# Reshaping a minibinder against an S4 domain protein

A lone tryptophan sits in a loop of the target, the RNA-binding S4 domain-containing protein of Acidaminococcus fermentans. The site around it takes in several charged side chains and a largely nonpolar helical stretch.

Target sequence: MSIGAAPVSASFAALNDIPPREERVKEIKTTVPSLRLDVVAAAGYGVSRTRMSDEIAADKIKVNWQGAKNSSQPIKAGDIISMRGRGRVEVCEIIGQTKKGRISILLKRFI

Starting minibinder, 89 residues: SIYLKEFLKYLRQFHEKIKQYPDSYNEAIASLKYNARNNLDEKGIDIAAKNAKSLLKEYSPDMSEKDVEEITKYFKKALIFFRKIILAQ

Predicted starting complex, target first:
């Protein structure tokens, strides 16, 4: 009798089988100076860091469906940033550091 | 596994209800997938359910309180049984 990994695999498969509706995905490979919310979200949404900081202060940005705490909130791989009407930005991977200490990241923008 | 059966039941119930609310659908599904994958403890599941309720009210402001409560319940139950599957392996 096999127990353990099969139910785990089946449960992940069931989650993954739920289709999204009318979502477009754009991959964004870039480098950022730090993993601050304002920096990462600005890169993901294609806006200036200052504009993103204004949106955060206006309570328009959520991280993992909670209101953002502040512009300097640390961001990690797996985090999902959202703003209604502008889609979601998933932080897929923190790839590594460049020679100059910038952080290479992979983001997905869902529209 | 008994937990898998319960998980699939609540996942289906969640999906069938959220289909009725196109403005919440993608965000609610993304939230469920995110929280399931993060292997939450009991406290984290409570927080996730609270966040899901808030998301439903924001994205579908005309959703009835009955449906908000039902969808939130199915969301939470799905996470509970997903966790039980992970813990049982």
């Amino acid at each position: 009798m096999s127990i353990g990994a099969a139910p785990v695999s089946a449960s992940f498969a069931a989650l993954n089988d739920i289709p999204p509706r009318e979502e477009r995905v754009k991959e964004i490979k870039t480098t950022v100076p730090s993993l601050r919310l304002d920096v990462v979200a600005a890169a993901g949404y294609g806006v200036s860091r200052t504009r993103m900081s204004d949106e955060i202060a206006a309570d328009k940005i959520k991280v993992n469906w909670q209101g953002a705490k502040n512009s300097s909130q640390p961001i990690k791989a797996g985090d999902i940033i959202s703003m209604r009407g502008r889609g979601r930005v998933e932080v897929c991977e923190i790839i590594g550091q460049t020679k100059k200490g910038r952080i290479s990241i992979l983001l997905k923008r869902f529209i | 596994s008994i937990y898998l059966k319960e998980f699939l039941k609540y996942l289906r119930q969640f999906h069938e209800k959220i289909k009725q609310y196109p403005d919440s659908y993608n965000e609610a599904i993304a939230s469920l997938k995110y929280n399931a994958r993060n292997n939450l403890d009991e406290k984290g599941i409570d927080i996730a359910a609270k966040n899901a309720k808030s998301l439903l009210k924001e994205y579908s402001p005309d959703m009835s309180e009955k449906d908000v409560e039902e969808i939130t319940k199915y969301f939470k139950k799905a996470l509970i049984f997903f966790r039980k599957i992970i813990l049982a392996q």

All structures and outcomes were computed, not measured, with each effect judged by comparing predicted interfaces. Each candidate introduced replacements into the working design, the best binder up to that point, and succeeded it only by ranking higher.

## 1. K33->R/F82->L

The K33->R/F82->L variant was predicted to associate with the target more readily than the starting design. In binder helix 2, K33 had hydrogen-bonded to the backbone of target I18. Arginine, with more donor groups, reached the backbone of target L15 too and packed against that residue. In helix 4, leucine kept target F12 but gave up S11 and L15. Both replacements were carried forward, their separate contributions unknown.

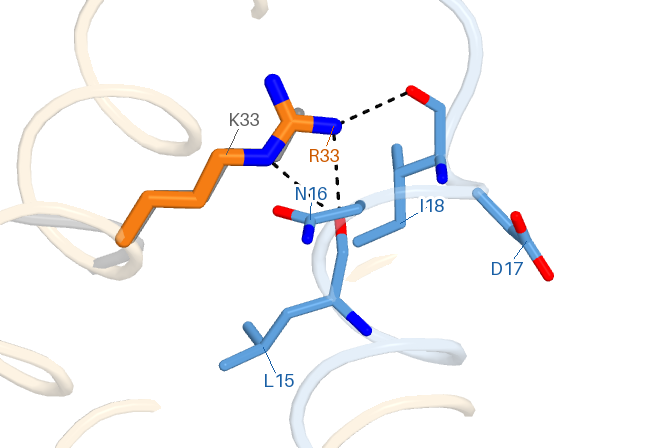
K33->R beside target L15, N16, D17 and I18, with the old side chain gray, the new one orange and target residues blue. In every panel, a dashed line is a polar contact in that particular model; some don't hold up in repeat predictions, and the text doesn't count them.

## 2. L55->F/L82->H

Modelled engagement of the target waned with L55->F/L82->H. In helix 3, phenylalanine lay against target W65 as leucine had. Histidine kept target F12 and added a hydrogen bond to S11, while binder E58 and Y59 lost contacts with target R84. A polar ring beside F12 or extra bulk beside W65 may have been responsible.

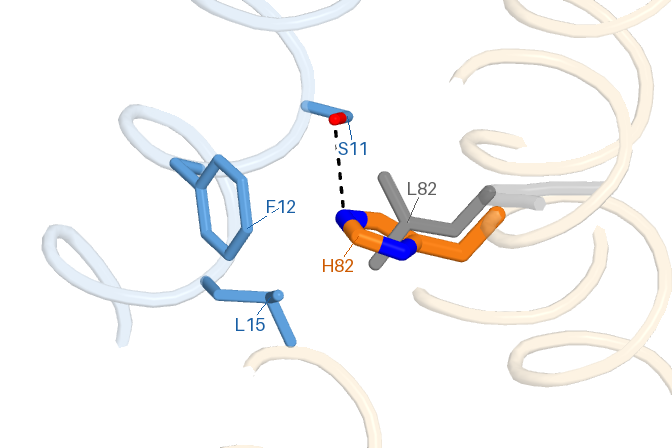
L82->H with target S11, F12 and L15.

## 3. E58->D

With E58->D in helix 3, the binder was predicted to underperform the working design by a wide margin. Glutamate had formed a salt bridge with target K62 and a backbone hydrogen bond with target R84. Aspartate lost both and paired with the charge of R84 instead. Because it is one carbon shorter with the same charge, reach probably mattered here.

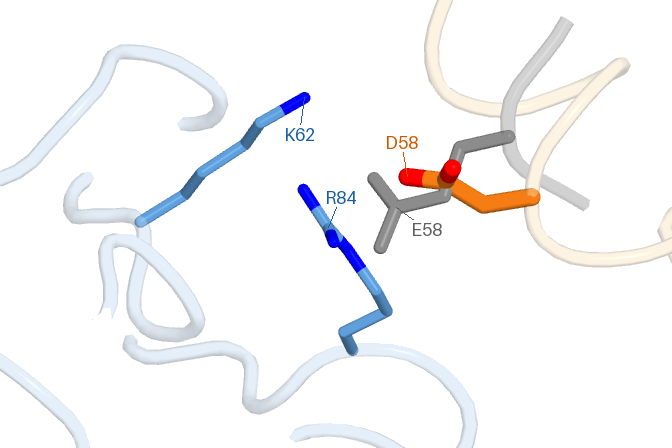
E58->D with target K62 and R84.

## 4. S31->D/Y59->K

The binder bearing S31->D/Y59->K was expected to stick far worse than the working design. S31 in helix 2 had rested on target W65, and Y59 in helix 3 on target R84, but neither new residue held a stable contact. Binder E27 also lost its links to target W65 and R88. Plausibly, aspartate suited the tryptophan poorly, or R84 repelled the lysine.

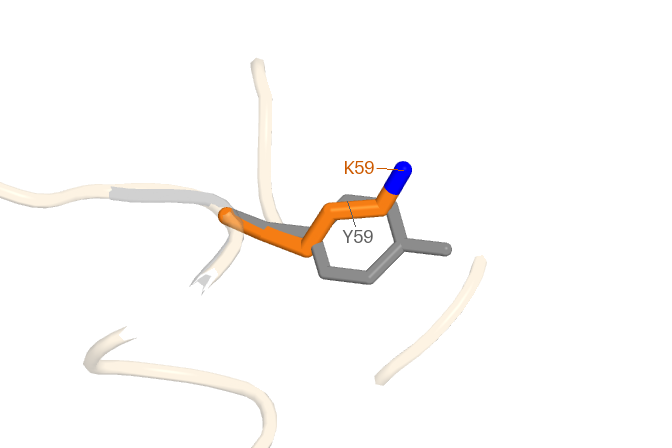
Y59->K with the old binder overlaid on the new pose and no target residue near enough to draw.

## 5. S31->A/L55->I

Variant S31->A/L55->I showed essentially no change in predicted affinity and was not kept. Both binder positions touched target W65 before and after. The serine hydroxyl therefore seemed dispensable and the leucine's exact shape negotiable, although opposing effects could have cancelled.

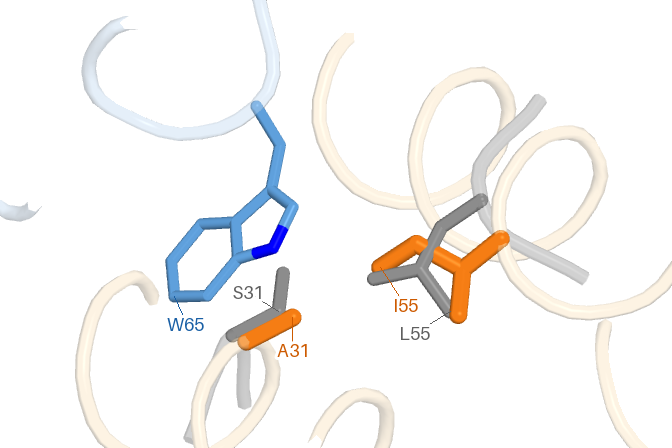
S31->A/L55->I with target W65.

## 6. K5->I/E27->D

In the model, the K5->I/E27->D variant associated more readily than the working design. Position 5 in helix 1 had no lasting target contact in either form. In helix 2, aspartate kept the salt bridge to target R88 while giving up glutamate's hydrogen bond to W65. New hydrogen bonds joined binder N26 to target E23 and binder Y59 to the backbone of target R84. The shorter acid may have let the interface settle, but it was not tested alone. Both replacements were kept.

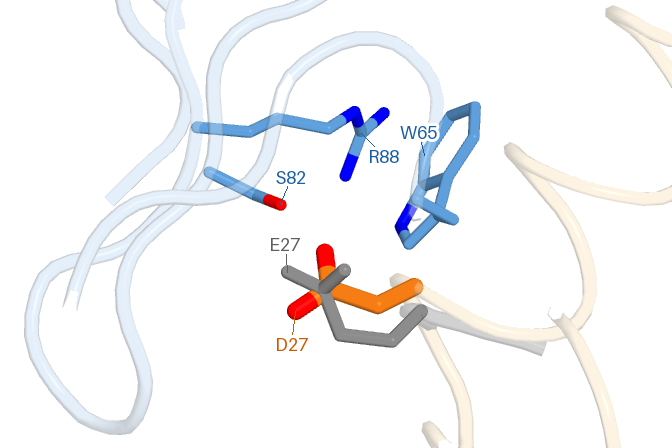
E27->D with target W65, S82 and R88.

## 7. L32->I/E58->R

Predicted engagement fell sharply with L32->I/E58->R. Isoleucine in helix 2 preserved the packing against target L15. Arginine, however, erased the salt bridge from binder position 58 and set a positive charge beside target K62 and R84. Repulsion was the likelier cause, consistent with this position's earlier sensitivity.

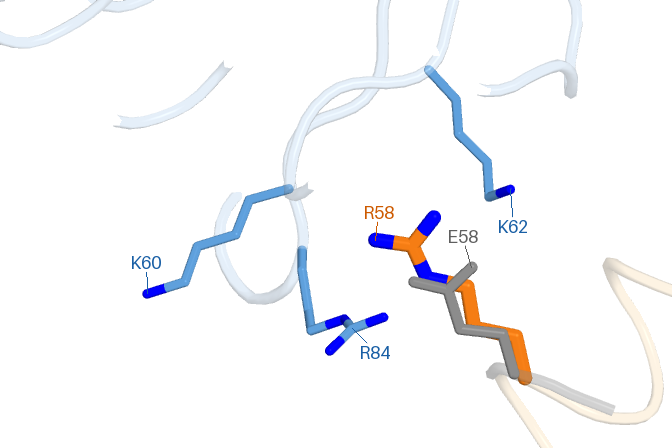
E58->R with target K60, K62 and R84.

## 8. F75->Y

With F75->Y in helix 4, the binder outperformed the working design in the prediction, and the tyrosine was retained. The replacement added only a hydroxyl, and neither ring made steady contact with the target, so the contacts did not explain the gain.

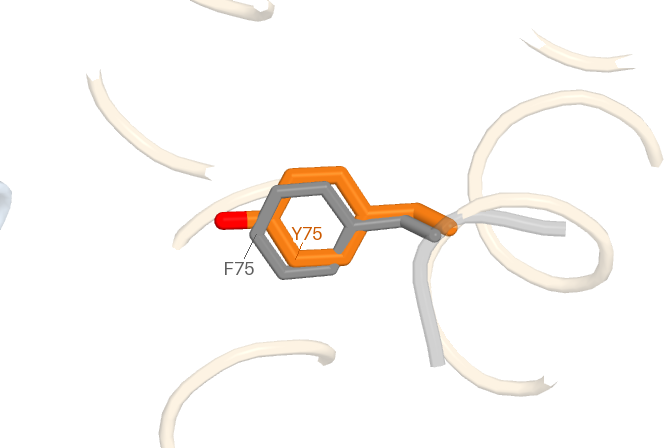
F75->Y, with no target residue close enough to show.

## 9. F7->H

The binder bearing F7->H in helix 1 was predicted to hold the target less well than the working design. Histidine still lay against target S11 and added a hydrogen bond to it. A polar group must shed water to enter an interface, and the new bond may not have repaid that cost.

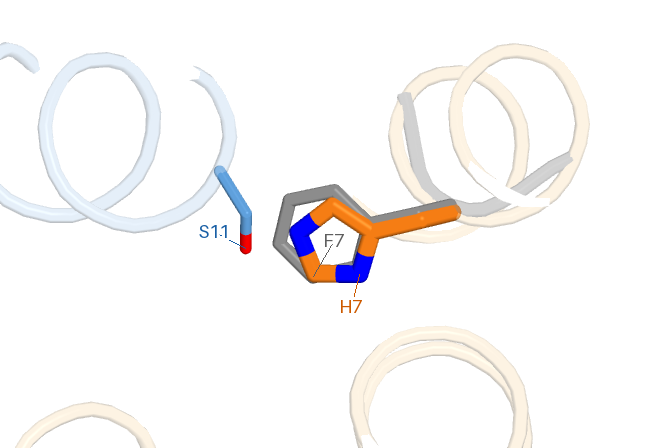
F7->H with target S11.

## 10. A30->E

Variant A30->E, in helix 2, registered a loss in computed affinity. Like alanine, glutamate touched target W65 and R88, and it added a salt bridge to the latter, while binder N26 stopped packing against target E23. With binder D27 already paired to R88, a second acid perhaps offered too little to justify its bulk.

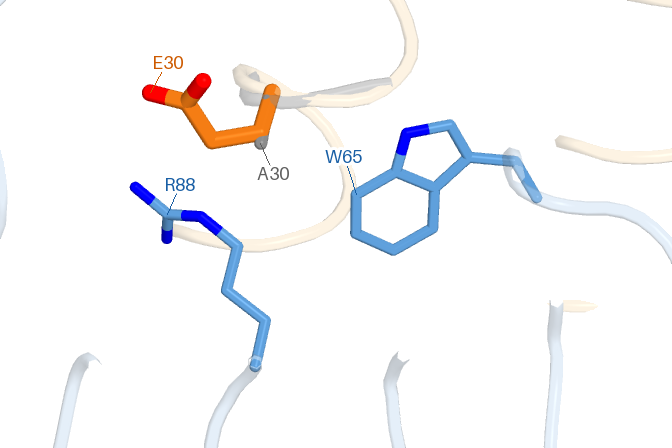
A30->E with target W65 and R88.

## 11. A36->V/R37->H

The A36->V/R37->H variant was modelled as associating less readily than the working design. In helix 2, valine turned alanine's glancing contact with target F12 and L15 into fuller packing, and histidine traded arginine's hydrogen bond to target N16 for contact with F12. Binder L82 and I86 lost their hold on target F12 and V8, respectively. Either crowding or the missing bond could account for the result.

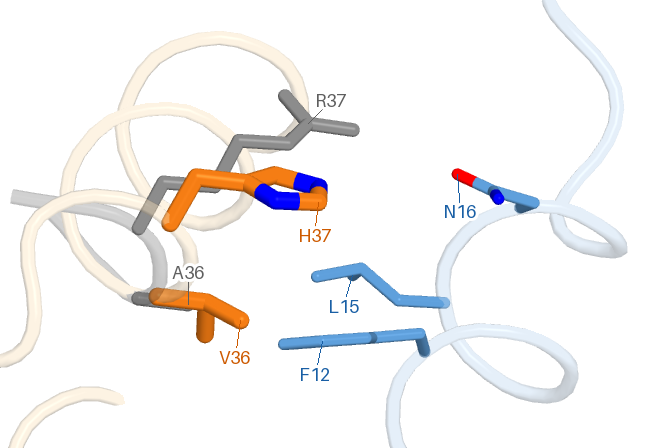
A36->V/R37->H with target F12, L15 and N16.

## 12. L11->F

Computed engagement dropped steeply with L11->F in helix 1. Phenylalanine met the same target residues as leucine: A14, L15 and I18. Nearby, though, binder Y25 lost its contacts with target P19 and P20, and binder I29 came away from target I18. The larger ring seemed to have displaced its neighbours.

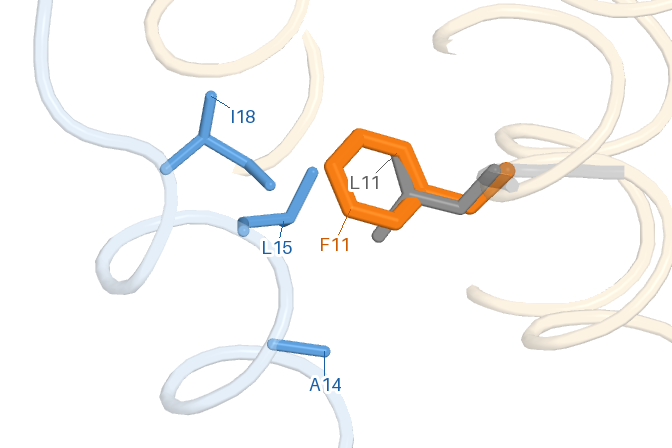
L11->F with target A14, L15 and I18.

## 13. D27->K

With D27->K in place, the binder was predicted to fall far short of the working design. Lysine still touched target W65 but could not form the salt bridge to R88, and binder A30 and Y34 both slipped off W65. Made alone, this charge reversal suggested that an acid at position 27 helped to seat helix 2.

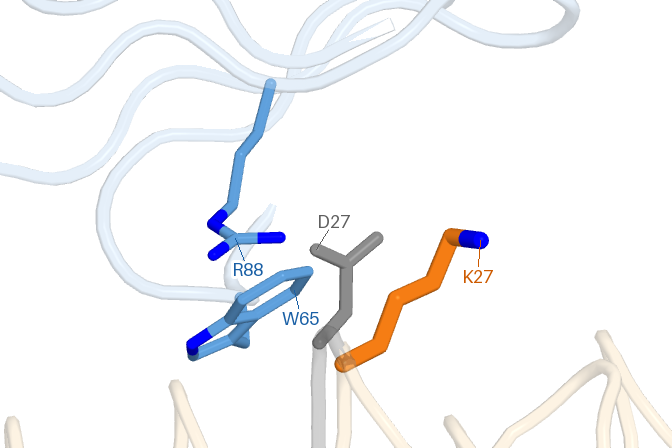
D27->K with target W65 and R88.

## 14. N51->Q

The binder bearing N51->Q in helix 3 was expected to stick worse than the working design. The longer amide stayed against target W65, but binder A30 lost that contact, and binder Y59 lost its packing with target K62 and its hydrogen bond to R84. One extra methylene may have disturbed the fit around the tryptophan.

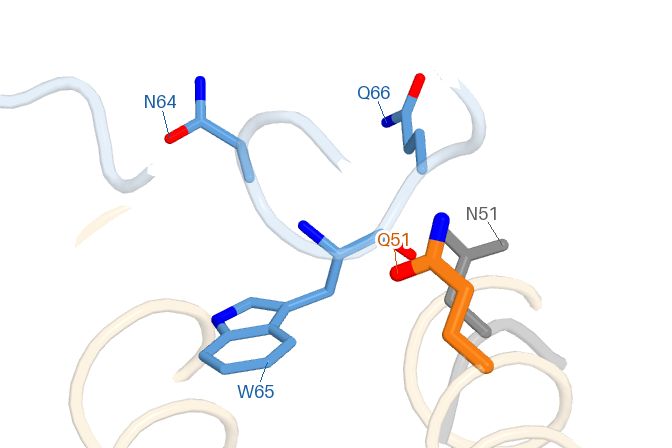
N51->Q with target N64, W65 and Q66.

## 15. N26->D/S31->V

Variant N26->D/S31->V suffered a large loss in predicted affinity. In helix 2, aspartate kept the hydrogen bond to the backbone of target R21, but asparagine's bond to target E23 gave way to an encounter between negative charges. Valine still touched target W65. Repulsion was a reasonable explanation, though valine's branched bulk could also have contributed.

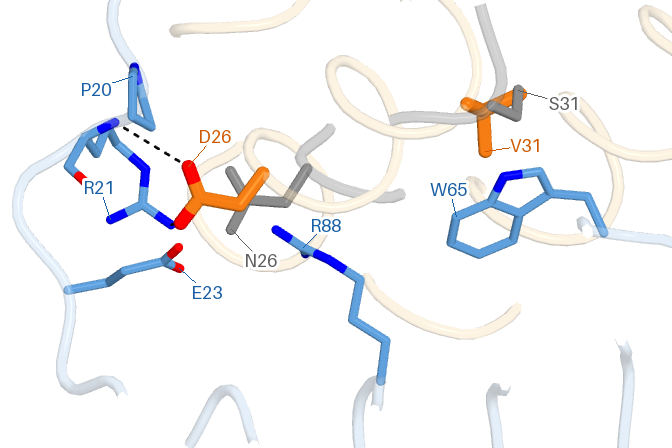
N26->D/S31->V with target P20, R21, E23, W65 and R88.

## 16. H15->R/I29->W

The H15->R/I29->W variant was predicted to associate far less readily than the working design. Both positions, in helices 1 and 2, remained against target I18. However, binder L11 lost target I18, binder Y25 lost target P20, and binder R33 lost its bond to the backbone of target L15. As with L11->F, larger side chains appeared to overfill this region.

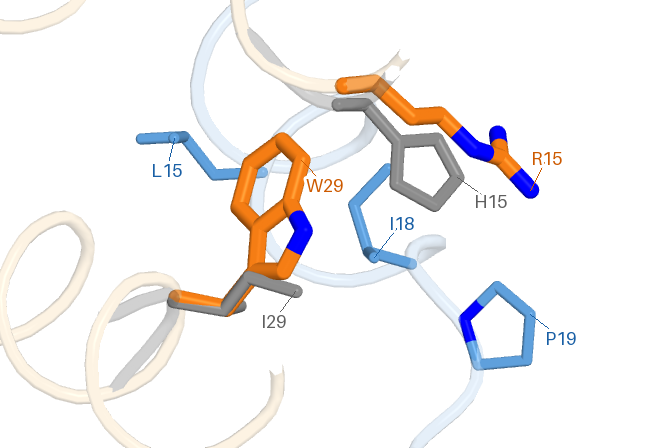
H15->R/I29->W with target L15, I18 and P19.

## 17. R37->Y

Modelled engagement persisted about unchanged with R37->Y in helix 2, so arginine stayed. Tyrosine preserved the hydrogen bond to target N16 and added packing against F12. That suggested this binder position did not require a positive charge, at least while the bond to N16 survived.

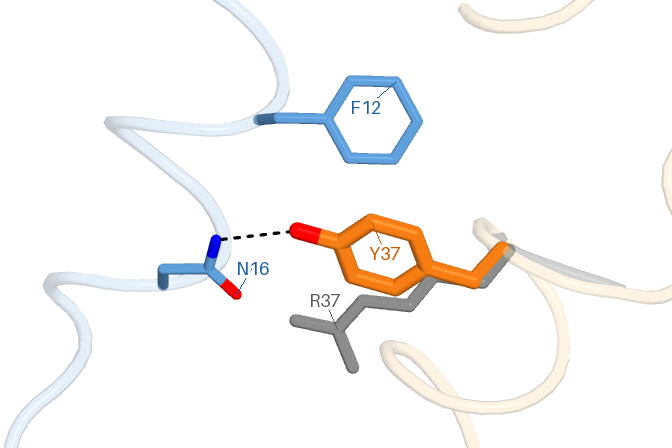
R37->Y with target F12 and N16.

## The resulting design

The best design overall was candidate 8, which carried K5->I/E27->D/K33->R/F75->Y/F82->L. It ranked far above the start, with a confidently predicted interface.

Final sequence: SIYLIEFLKYLRQFHEKIKQYPDSYNDAIASLRYNARNNLDEKGIDIAAKNAKSLLKEYSPDMSEKDVEEITKYYKKALIFLRKIILAQ

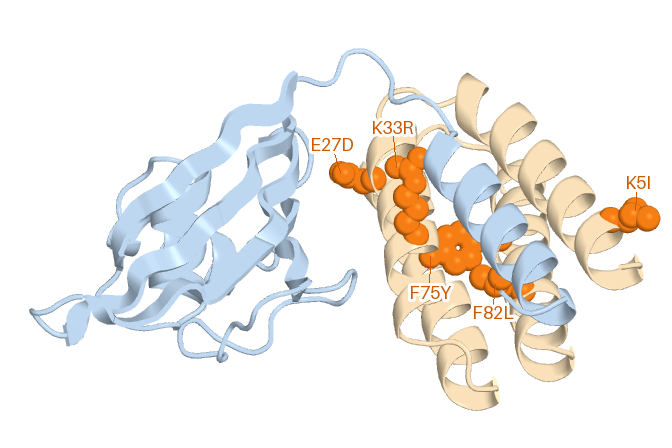
The whole final complex, with the target pale blue, the binder pale orange and side chains that differ from the start as orange spheres.

## What this target wants from a binder

The predictions favored acids facing the target's basic residues: aspartate at binder position 27 for target R88, and the longer glutamate at 58 for target K62. Opposite target E23, they favored a neutral hydrogen-bond donor, asparagine, at binder position 26.

Around target W65, the preferred binder had small residues at 30 and 31, asparagine at 51 and an aliphatic side chain at 55. Binder Y34, never varied, also covered the tryptophan, while binder Y59 lay against target K62 and R84.

Along the target stretch from S11 to I18, the predictions favored nonpolar packing by binder F7, L11, I29 and L82. Binder R33, which arrived together with L82, bonded to the target backbone, and either arginine or tyrosine at 37 could reach target N16. Tyrosine was also preferred at binder position 75, for no reason visible in the contacts.

The models argued against placing like charges beside target E23, K62, R84 or R88, adding bulk around target I18 or W65, and trading a snug nonpolar side chain for one more hydrogen bond or salt bridge.